# Nanobody mutations against an Arcobacter sensor histidine kinase

The target, a sensor histidine kinase from Arcobacter (possibly one domain of it): MVLDIEADLKIYGNKNELTEAFLNIISNSKDVLKDKNEEDRLIFIKTKKLDKNRLVISFLDSGGGIDESIISKVLEPYFTTKHKSQGTGLGLTIVDKIVRERHKGIIEIYNEAFTYNQKQYIGACFSIIFDDKF

The starting nanobody, numbered sequentially rather than by an antibody scheme: QVQLVESGGGLVQAGGSLRLSCAASGSIIDDINYGWYRQAPGKQRELVATIDSDGDPAYADSVKGRFTISRDNAKNTVYLQMNSLKPEDTAVYYCRHIQYSGLEILIYWGQGTQVTVSS

Backbone model:
């Protein structure tokens, strides 16, 4: 599945930093998917306005999800220094810093089940919420 | 500020059925979804089923066709109907709730309910 990123959103922020954050998430999903059959390599990028002030962008892959024992730790600033561990080297310190510290947003990660073309998948969802008026 | 309490676990023979409940209380706003997870002894916790705010379900392959997730929004309760149970389904089952709150995405977990399937 080819990755498709749409820029139909208005987000206040540094274009280069936001691009770096999004590409790090996408690269993590691509690394997880490289050993799967081509038809099972799925990345979905979705946007949603929750209301006039809140905007969500989410990245959902078909990579099987992130181990629940570490998923809460991947958002910790120093966790990514263990980039070599078990293929979970997400680089999320950079993403969390760009989103939370520099753009007043929040990123969360959770596992999601979904159906695509009548097949069942589990993957990681990287969900980012912004205040689009700030 | 959200509490989740699971119930309905127990001991059942293979081929049997159980219905799990997850009662949510507190400030439930802008929910994203509920999910059921399970953790067998010595195994990683795994996602079993999800149901979104529109009531659309999705399942792990290992339970599709045997388990049904549903929700009752009036009671803030999510159910997992488990049919054709197998010894492999033996685990602690956890309810998970995700919601938006302001500029936050909040994830809540219950304490779990034991399901034991004897052969």
């Amino acid at each position: 599945m080819v990755l498709d990123i749409e820029a139909d959103l208005k987000i206040y922020g540094n274009k280069n930093e936001l691009t770096e954050a999004f590409l790090n998430i996408i690269s993590n999903s691509k690394d997880v998917l490289k050993d799967k059959n081509e038809e099972d390599r799925l990345i979905f990028i979705k946007t949603k306005k929750l209301d006039k002030n809140r905007l969500v962008i989410s990245f959902l892959d078909s990579g099987g999800g992130i181990d629940e024992s570490i998923i809460s730790k991947v958002l910790e600033p120093y966790f990514t220094t263990k980039h070599k561990s078990q293929g979970t080297g997400l680089g999320l310190t950079i993403v969390d810093k760009i989103v939370r510290e520099r753009h007043k947003g929040i990123i969360e990660i959770y596992n999601e089940a979904f159906t695509y073309n009548q097949k069942q998948y589990i993957g990681a969802c990287f969900s980012i919420i912004f205040d689009d008026k700030f | 500020q959200v509490q989740l309490v699971e119930s309905g676990g127990g001991l059942v023979q293979a081929g049997g059925s159980l219905r799990l409940s997850c009662a949510a209380s507190g400030s439930i706003i802008d929910d994203i979804n509920y999910g059921w997870y399970r953790q067998a002894p010595g195994k990683q916790r795994e996602l079993v089923a999800t149901i979104d705010s529109d009531g659309d379900p999705a399942y792990a392959d290992s339970v599709k066709g045997r388990f049904t997730i549903s929700r009752d929004n009036a009671k803030n309760t999510v159910y997992l109907q488990m049919n054709s149970l197998k010894p492999e389904d033996t685990a602690v089952y956890y309810c998970r709730h995700i919601q938006y709150s302001g500029l936050e995405i909040l994830i809540y977990w219950g304490q779990g309910t034991q399901v034991t399937v004897s052969s």

All structures and binding effects described here are computed estimates that still await experimental confirmation.

## The CDR3 loop

Predicted affinity following Tyr100Ile + Glu104Gln, with the starting design as reference, is about the same. These CDR3 mutations replace an aromatic ring with a branched aliphatic group and remove a negative charge. Neither design adopts a reliable pose, so there are no contacts to compare, and the start remains the running best.

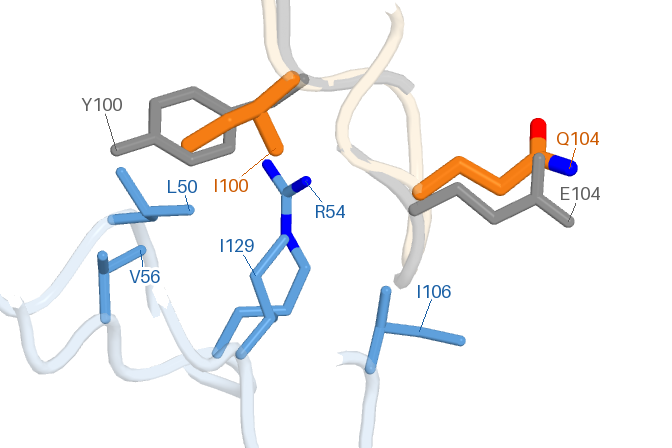
Tyr100Ile + Glu104Gln near target Leu50, Val56 and Ile106, with old side chains in gray, new ones in orange and target residues in blue. Only one of the repeated predictions is pictured each time, with dashes for its possible hydrogen bonds; only those that persist from model to model count as bonds in the text.

In the modelled complex, the Ser101Glu variant binds more favorably and becomes the running best. A defined pose now emerges, although binder Glu101 makes no lasting contact with the target. The carboxylate may influence the conformation of CDR3, but the contacts do not explain the gain.

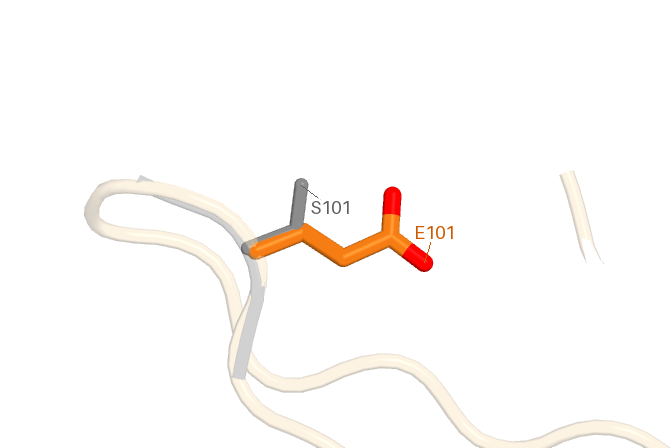
Ser101Glu, with no target residue close enough to be drawn.

The next trial, Tyr100Arg + Ile105Leu, is predicted to reduce binding sharply. In the running best, binder Tyr100 rests on target Leu50 and Val56, and binder Ile105 lies across target Glu108, Ser127 and Ile129, all on strands. The variant has no dependable pose and is discarded. Arginine brings charge to a nonpolar patch and leucine shifts a branch point, so either could disturb the fit.

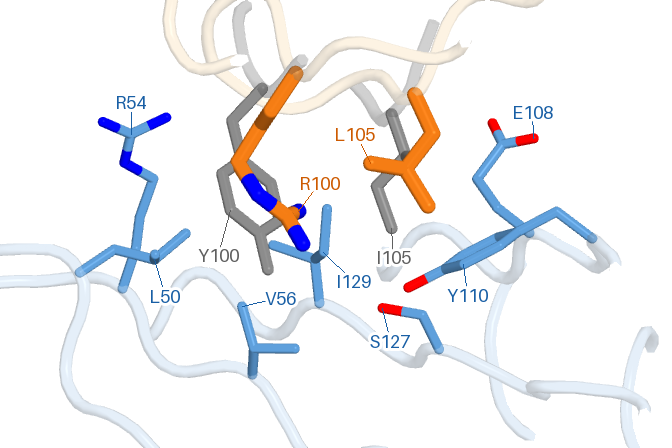
Tyr100Arg + Ile105Leu beside target Leu50, Val56, Glu108, Ser127 and Ile129.

## CDR2, CDR3 and the strand around target Ala113

The model suggests that Thr50Ser + Ala58Val + Arg96Thr greatly hinders recognition of the target. In the binder's CDR2, Thr50 hydrogen-bonds to the backbone of target Ala113, and Ala58 sits against target Ala113 and Phe114. Arg96, in CDR3, bonds to the backbone of target Asn111. Threonine is probably too short to replace arginine, but the loss of a defined pose cannot be assigned to one mutation. None is kept.

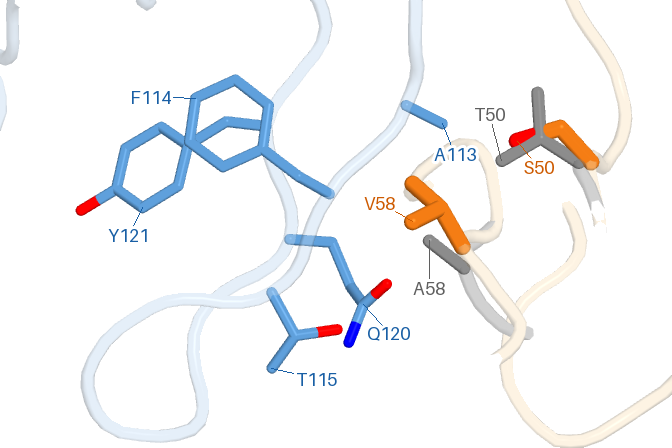
Thr50Ser and Ala58Val, laid onto the earlier design's pose, near target Ala113 and Phe114.

Computed affinity following Arg96Gln + Leu103Val + Ile107Phe falls far below that of the running best. Besides the Arg96 hydrogen bond, this trial puts CDR3 packing at risk: binder Leu103 meets target Arg54, Ile129 and Asp131, and binder Ile107 meets target Glu108 and Tyr110. Lost charge, shorter reach or added bulk could each explain why no clear pose remains. The variant is dropped.

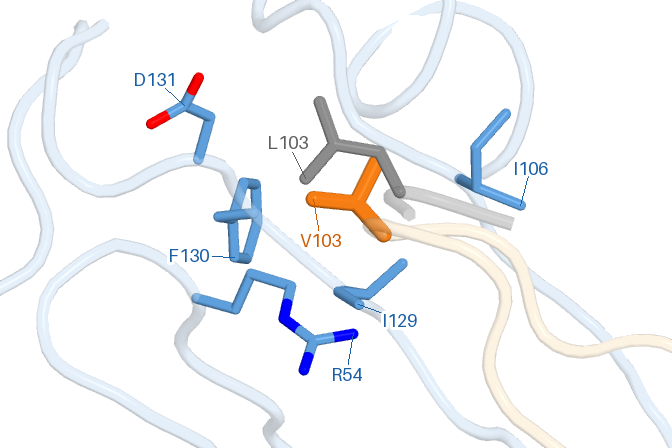
Leu103Val, laid onto the earlier design's pose, near target Arg54, Ile129 and Asp131.

In the modelled complex, Asn33Asp + Ile105Leu binds much less favorably than the running best and is set aside. Binder Asn33, in CDR1, hydrogen-bonds to target Glu112, where aspartate would bring like charges together. Leucine may also fit the target's Glu108, Ser127 and Ile129 less well than isoleucine. With the pose unresolved, the two effects cannot be separated.

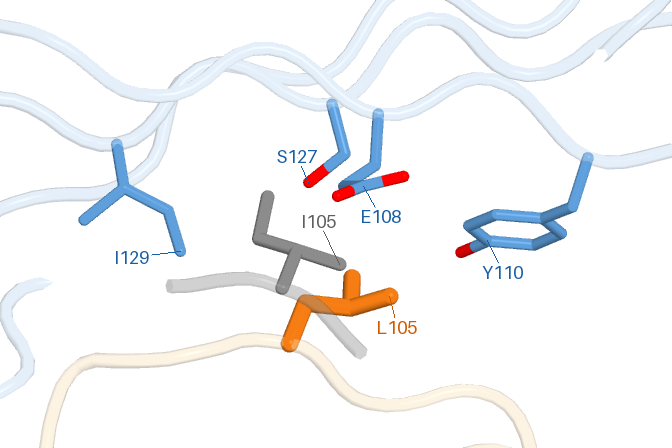
Ile105Leu beside target Glu108, Tyr110, Ser127 and Ile129.

Tested alone, Ala58Val is predicted to weaken binding severely and is not retained. The binder no longer settles into a pose. Alanine's methyl group lies directly against target Ala113 and Phe114, and the likely inference is that valine's branches have no room there. This mutation would suffice to account for the earlier triple variant that contained it.

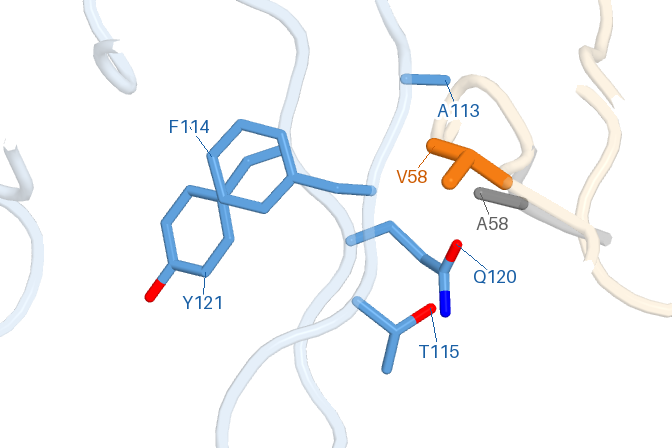
Ala58Val, laid onto the earlier design's pose, next to target Ala113 and Phe114.

According to the model, Thr50Val + Ala58Phe + Tyr100His strongly impairs recognition, leaving the running best in place. Valine lacks the hydroxyl with which Thr50 can bond to the target's Ala113 backbone, phenylalanine is larger still than valine at position 58, and histidine offers target Leu50 and Val56 a smaller, more polar ring. Any of these could underlie the loss of a reliable pose.

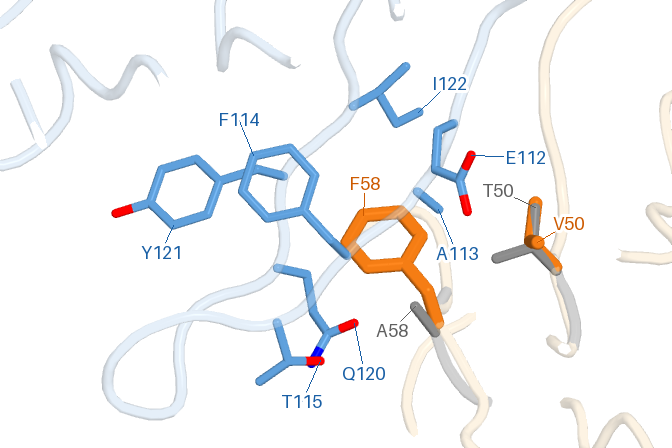
Thr50Val and Ala58Phe, laid onto the earlier design's pose, near target Glu112, Ala113 and Phe114.

Predicted affinity following Tyr100Phe decreases greatly, and tyrosine is retained. Phenylalanine should be able to cover target Leu50 and Val56 much as tyrosine does, yet the variant has no well-defined pose. The hydroxyl appears to matter, although no hydrogen bond from it to the target is seen and the contacts leave its role unexplained.

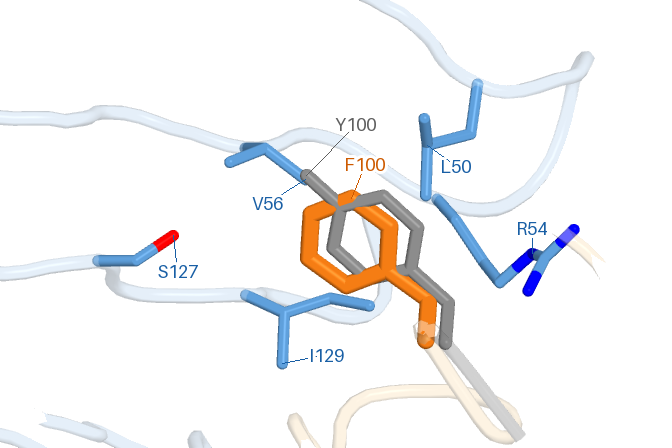
Tyr100Phe, laid onto the earlier design's pose, near target Leu50, Val56 and Ile129.

In the modelled complex, the Thr50Tyr variant binds far less favorably and is discarded. Tyrosine also carries a hydroxyl, but at the end of a long, rigid ring. It probably cannot reproduce threonine's short-range bond to the backbone of target Ala113, and no trustworthy pose is found.

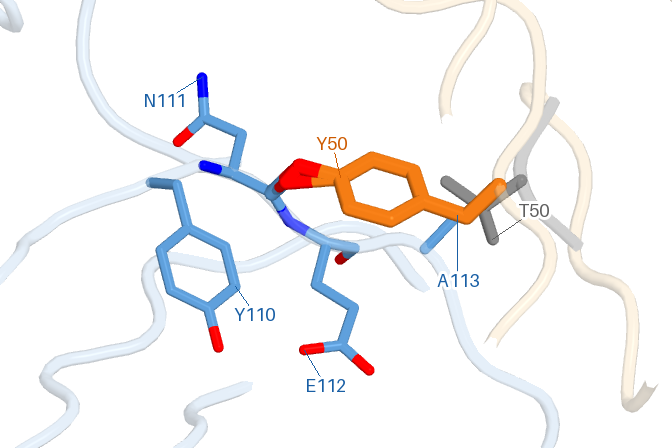
Thr50Tyr beside target Asn111, Glu112 and Ala113.

## The rim of the interface and its neighboring contacts

The CDR2 pair Ser53Ala + Asp56Lys is predicted to enhance binding and is carried forward with Ser101Glu. Neither position touches the target consistently before or after, and the backbone hydrogen bond from binder Tyr59 to target Gln120 is lost. The contacts therefore do not account for the gain. Added positive charge might suit a site bearing several glutamates, but neither mutation is tested alone.

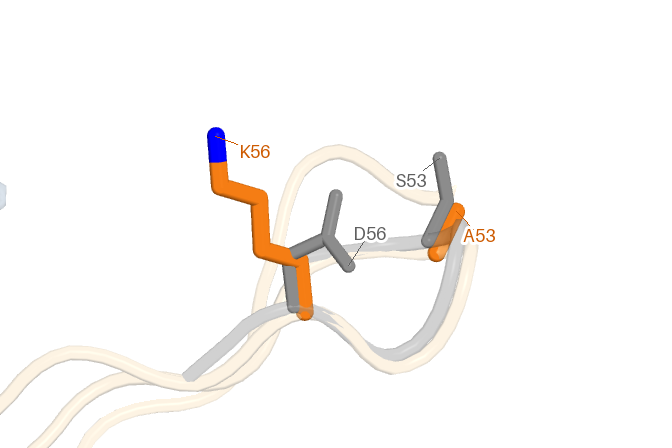
Ser53Ala + Asp56Lys, with no target residue close enough to be drawn.

The model suggests that Ile29Phe + Glu104Arg greatly hinders recognition, so both are dropped. These CDR1 and CDR3 positions lack persistent target contacts in either design. A bulkier ring or a reversed charge might reshape the loops, but the contacts offer no explanation.

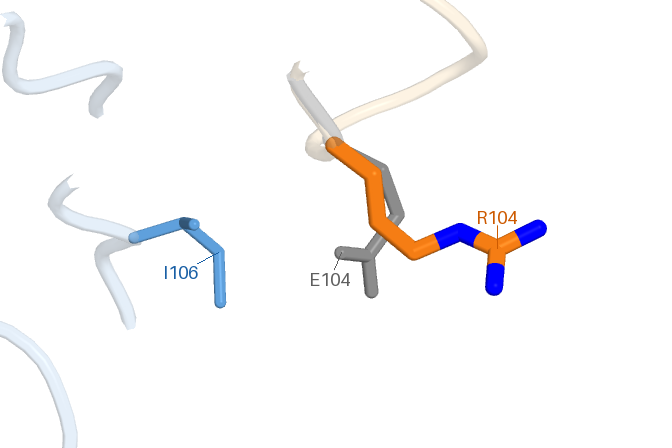
Glu104Arg near target Ile106.

Computed affinity following Ile105Thr decreases, and isoleucine stays. The binder remains docked: Thr105 keeps the contact with target Glu108, meets Tyr110 and hydrogen-bonds to Ser127, but gives up Ile129. Elsewhere, binder Thr50 gains packing against target Ala113, binder Tyr100 reaches target Ile129, and the Tyr59 bond to target Gln120 returns. These additions apparently do not repay the loss of isoleucine's nonpolar surface.

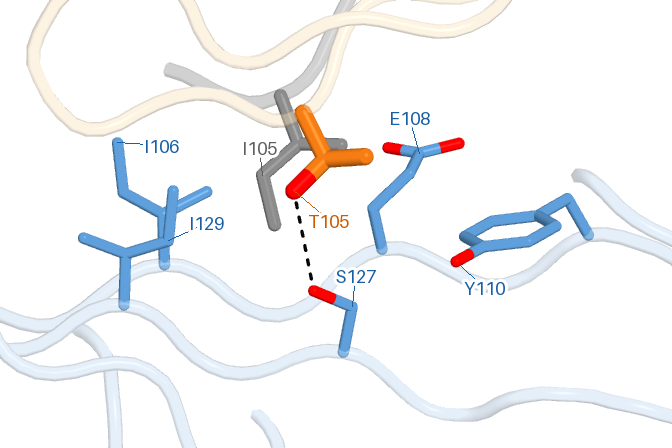
Ile105Thr among target Glu108, Tyr110, Ser127 and Ile129.

## CDR1 and its partners in the other loops

In the modelled complex, Asn33Ser + Ala58Ser + Glu104Leu binds much less favorably than the running best and is not kept. The mutations shorten the hydrogen-bond partner of target Glu112, add a hydroxyl against target Ala113 and Phe114, and make a noncontacting CDR3 residue hydrophobic. No clear pose survives. The earlier sensitivity of position 58 makes Ala58Ser a suspect, without isolating it.

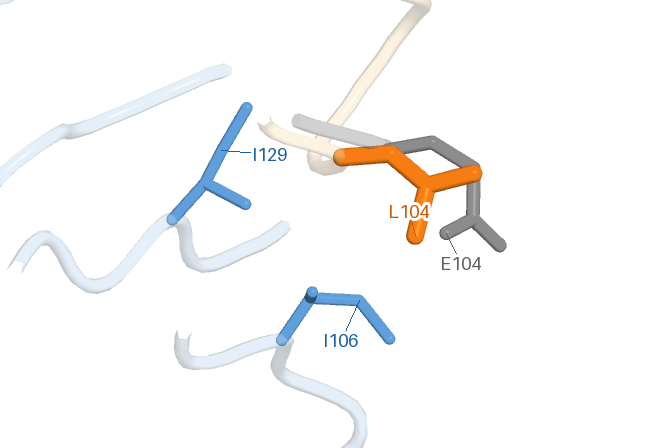
Glu104Leu, laid onto the earlier design's pose, near target Ile106 and Ile129.

On its own, Asn33Asp is predicted to cause a large loss of binding and is discarded. Asparagine can donate a hydrogen bond to target Glu112, whereas aspartate has nearly the same shape but ordinarily cannot donate and would repel the carboxylate. That mismatch plausibly explains why the binder no longer docks reliably.

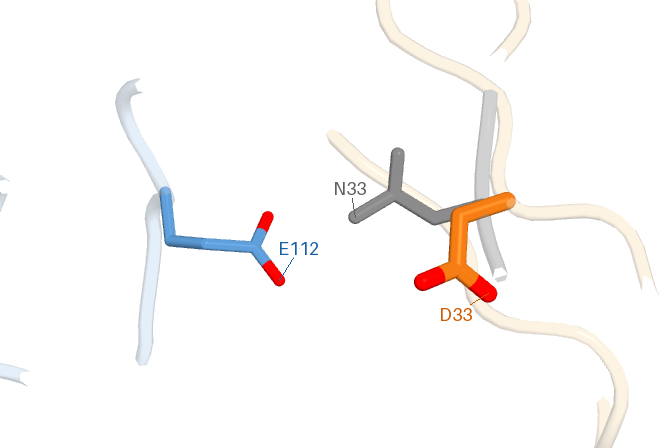
Asn33Asp, laid onto the earlier design's pose, beside target Glu112.

The model indicates that Asp30Glu + Tyr59Leu + Tyr100Phe strongly impairs recognition, and the running best is unchanged. Binder Asp30 forms a salt bridge with target Arg54, which a longer acid might misalign, while binder Tyr59 only grazes target Ala113 and Gln120. Because Tyr100Phe alone has already abolished the defined pose, the same result here says little about the other mutations.

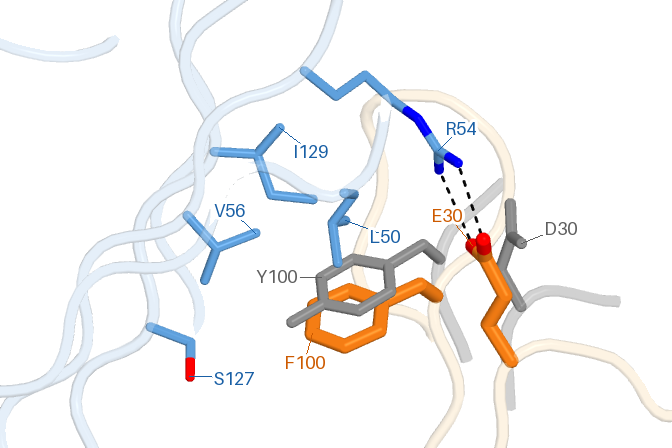
Asp30Glu and Tyr100Phe near target Leu50, Arg54 and Val56.

Predicted affinity following Ile32Val + Asn33Ser + Glu104Gln increases, and all three are carried forward. Binder Val32 brushes target Tyr110 as isoleucine did, Ser33 preserves the hydrogen bond to target Glu112, and Gln104 comes into light contact with target Ile106 and Ile129. Binder Thr50 gains packing against target Glu112 and Ala113, and the Tyr59 bond to target Gln120 is restored. Meanwhile, binder Leu47 loses target Ile122 and binder Trp109 loses target Glu68. The pose seems to adjust, and no single mutation can take the credit, though serine is evidently tolerated at position 33.

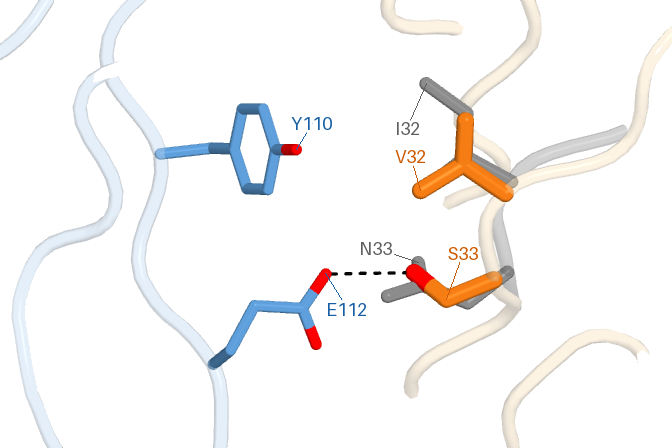
Ile32Val and Asn33Ser near target Tyr110 and Glu112.

## The interface as a whole

The best design combines Ile32Val + Asn33Ser + Ser53Ala + Asp56Lys + Ser101Glu + Glu104Gln. It is predicted to bind far better than the start, with a moderately confident interface.

Its sequence is: QVQLVESGGGLVQAGGSLRLSCAASGSIIDDVSYGWYRQAPGKQRELVATIDADGKPAYADSVKGRFTISRDNAKNTVYLQMNSLKPEDTAVYYCRHIQYEGLQILIYWGQGTQVTVSS

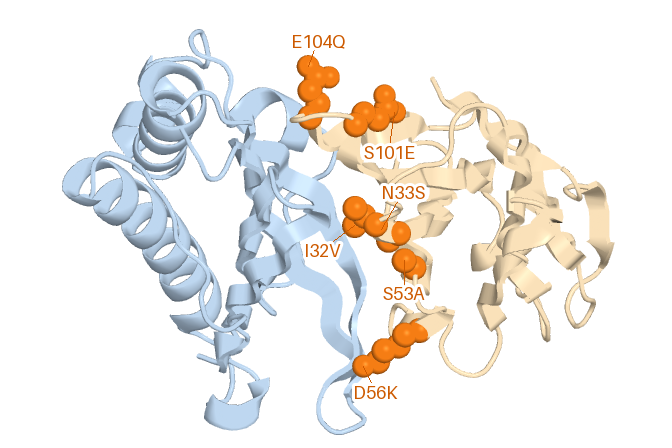
The final complex, with the target in pale blue, the binder in pale orange and side chains that differ from the start as orange spheres.

Along the target strand from Asn111 to Phe114, the predictions favor compact side chains and well-placed hydrogen bonds. Binder Thr50 and Arg96 bond to the target backbone, Ala58 fits against Ala113 and Phe114, and framework Leu47 lies alongside. Target Glu112 is best met by a neutral donor such as serine or asparagine at position 33, together with a salt bridge from Arg96.

On the neighboring strands, the predictions favor largely nonpolar CDR3 side chains. Binder Tyr100 covers target Leu50, Val56 and Ile129, Leu103 and Ile105 also meet Ile129, and Ile98 and Ile107 rest on target Tyr110. At the edges, binder Asp30 and the Gly102 backbone engage target Arg54, Tyr37 bonds to target Glu68, and Tyr59 and Lys64 meet target Gln120, although these contacts are not individually tested.

The clearest things to avoid are an acid at binder position 33, added bulk at 50 or 58, loss of the Tyr100 hydroxyl, and threonine in place of Ile105. The predictions favor preserving this core while varying its margins, where most of the retained mutations lie.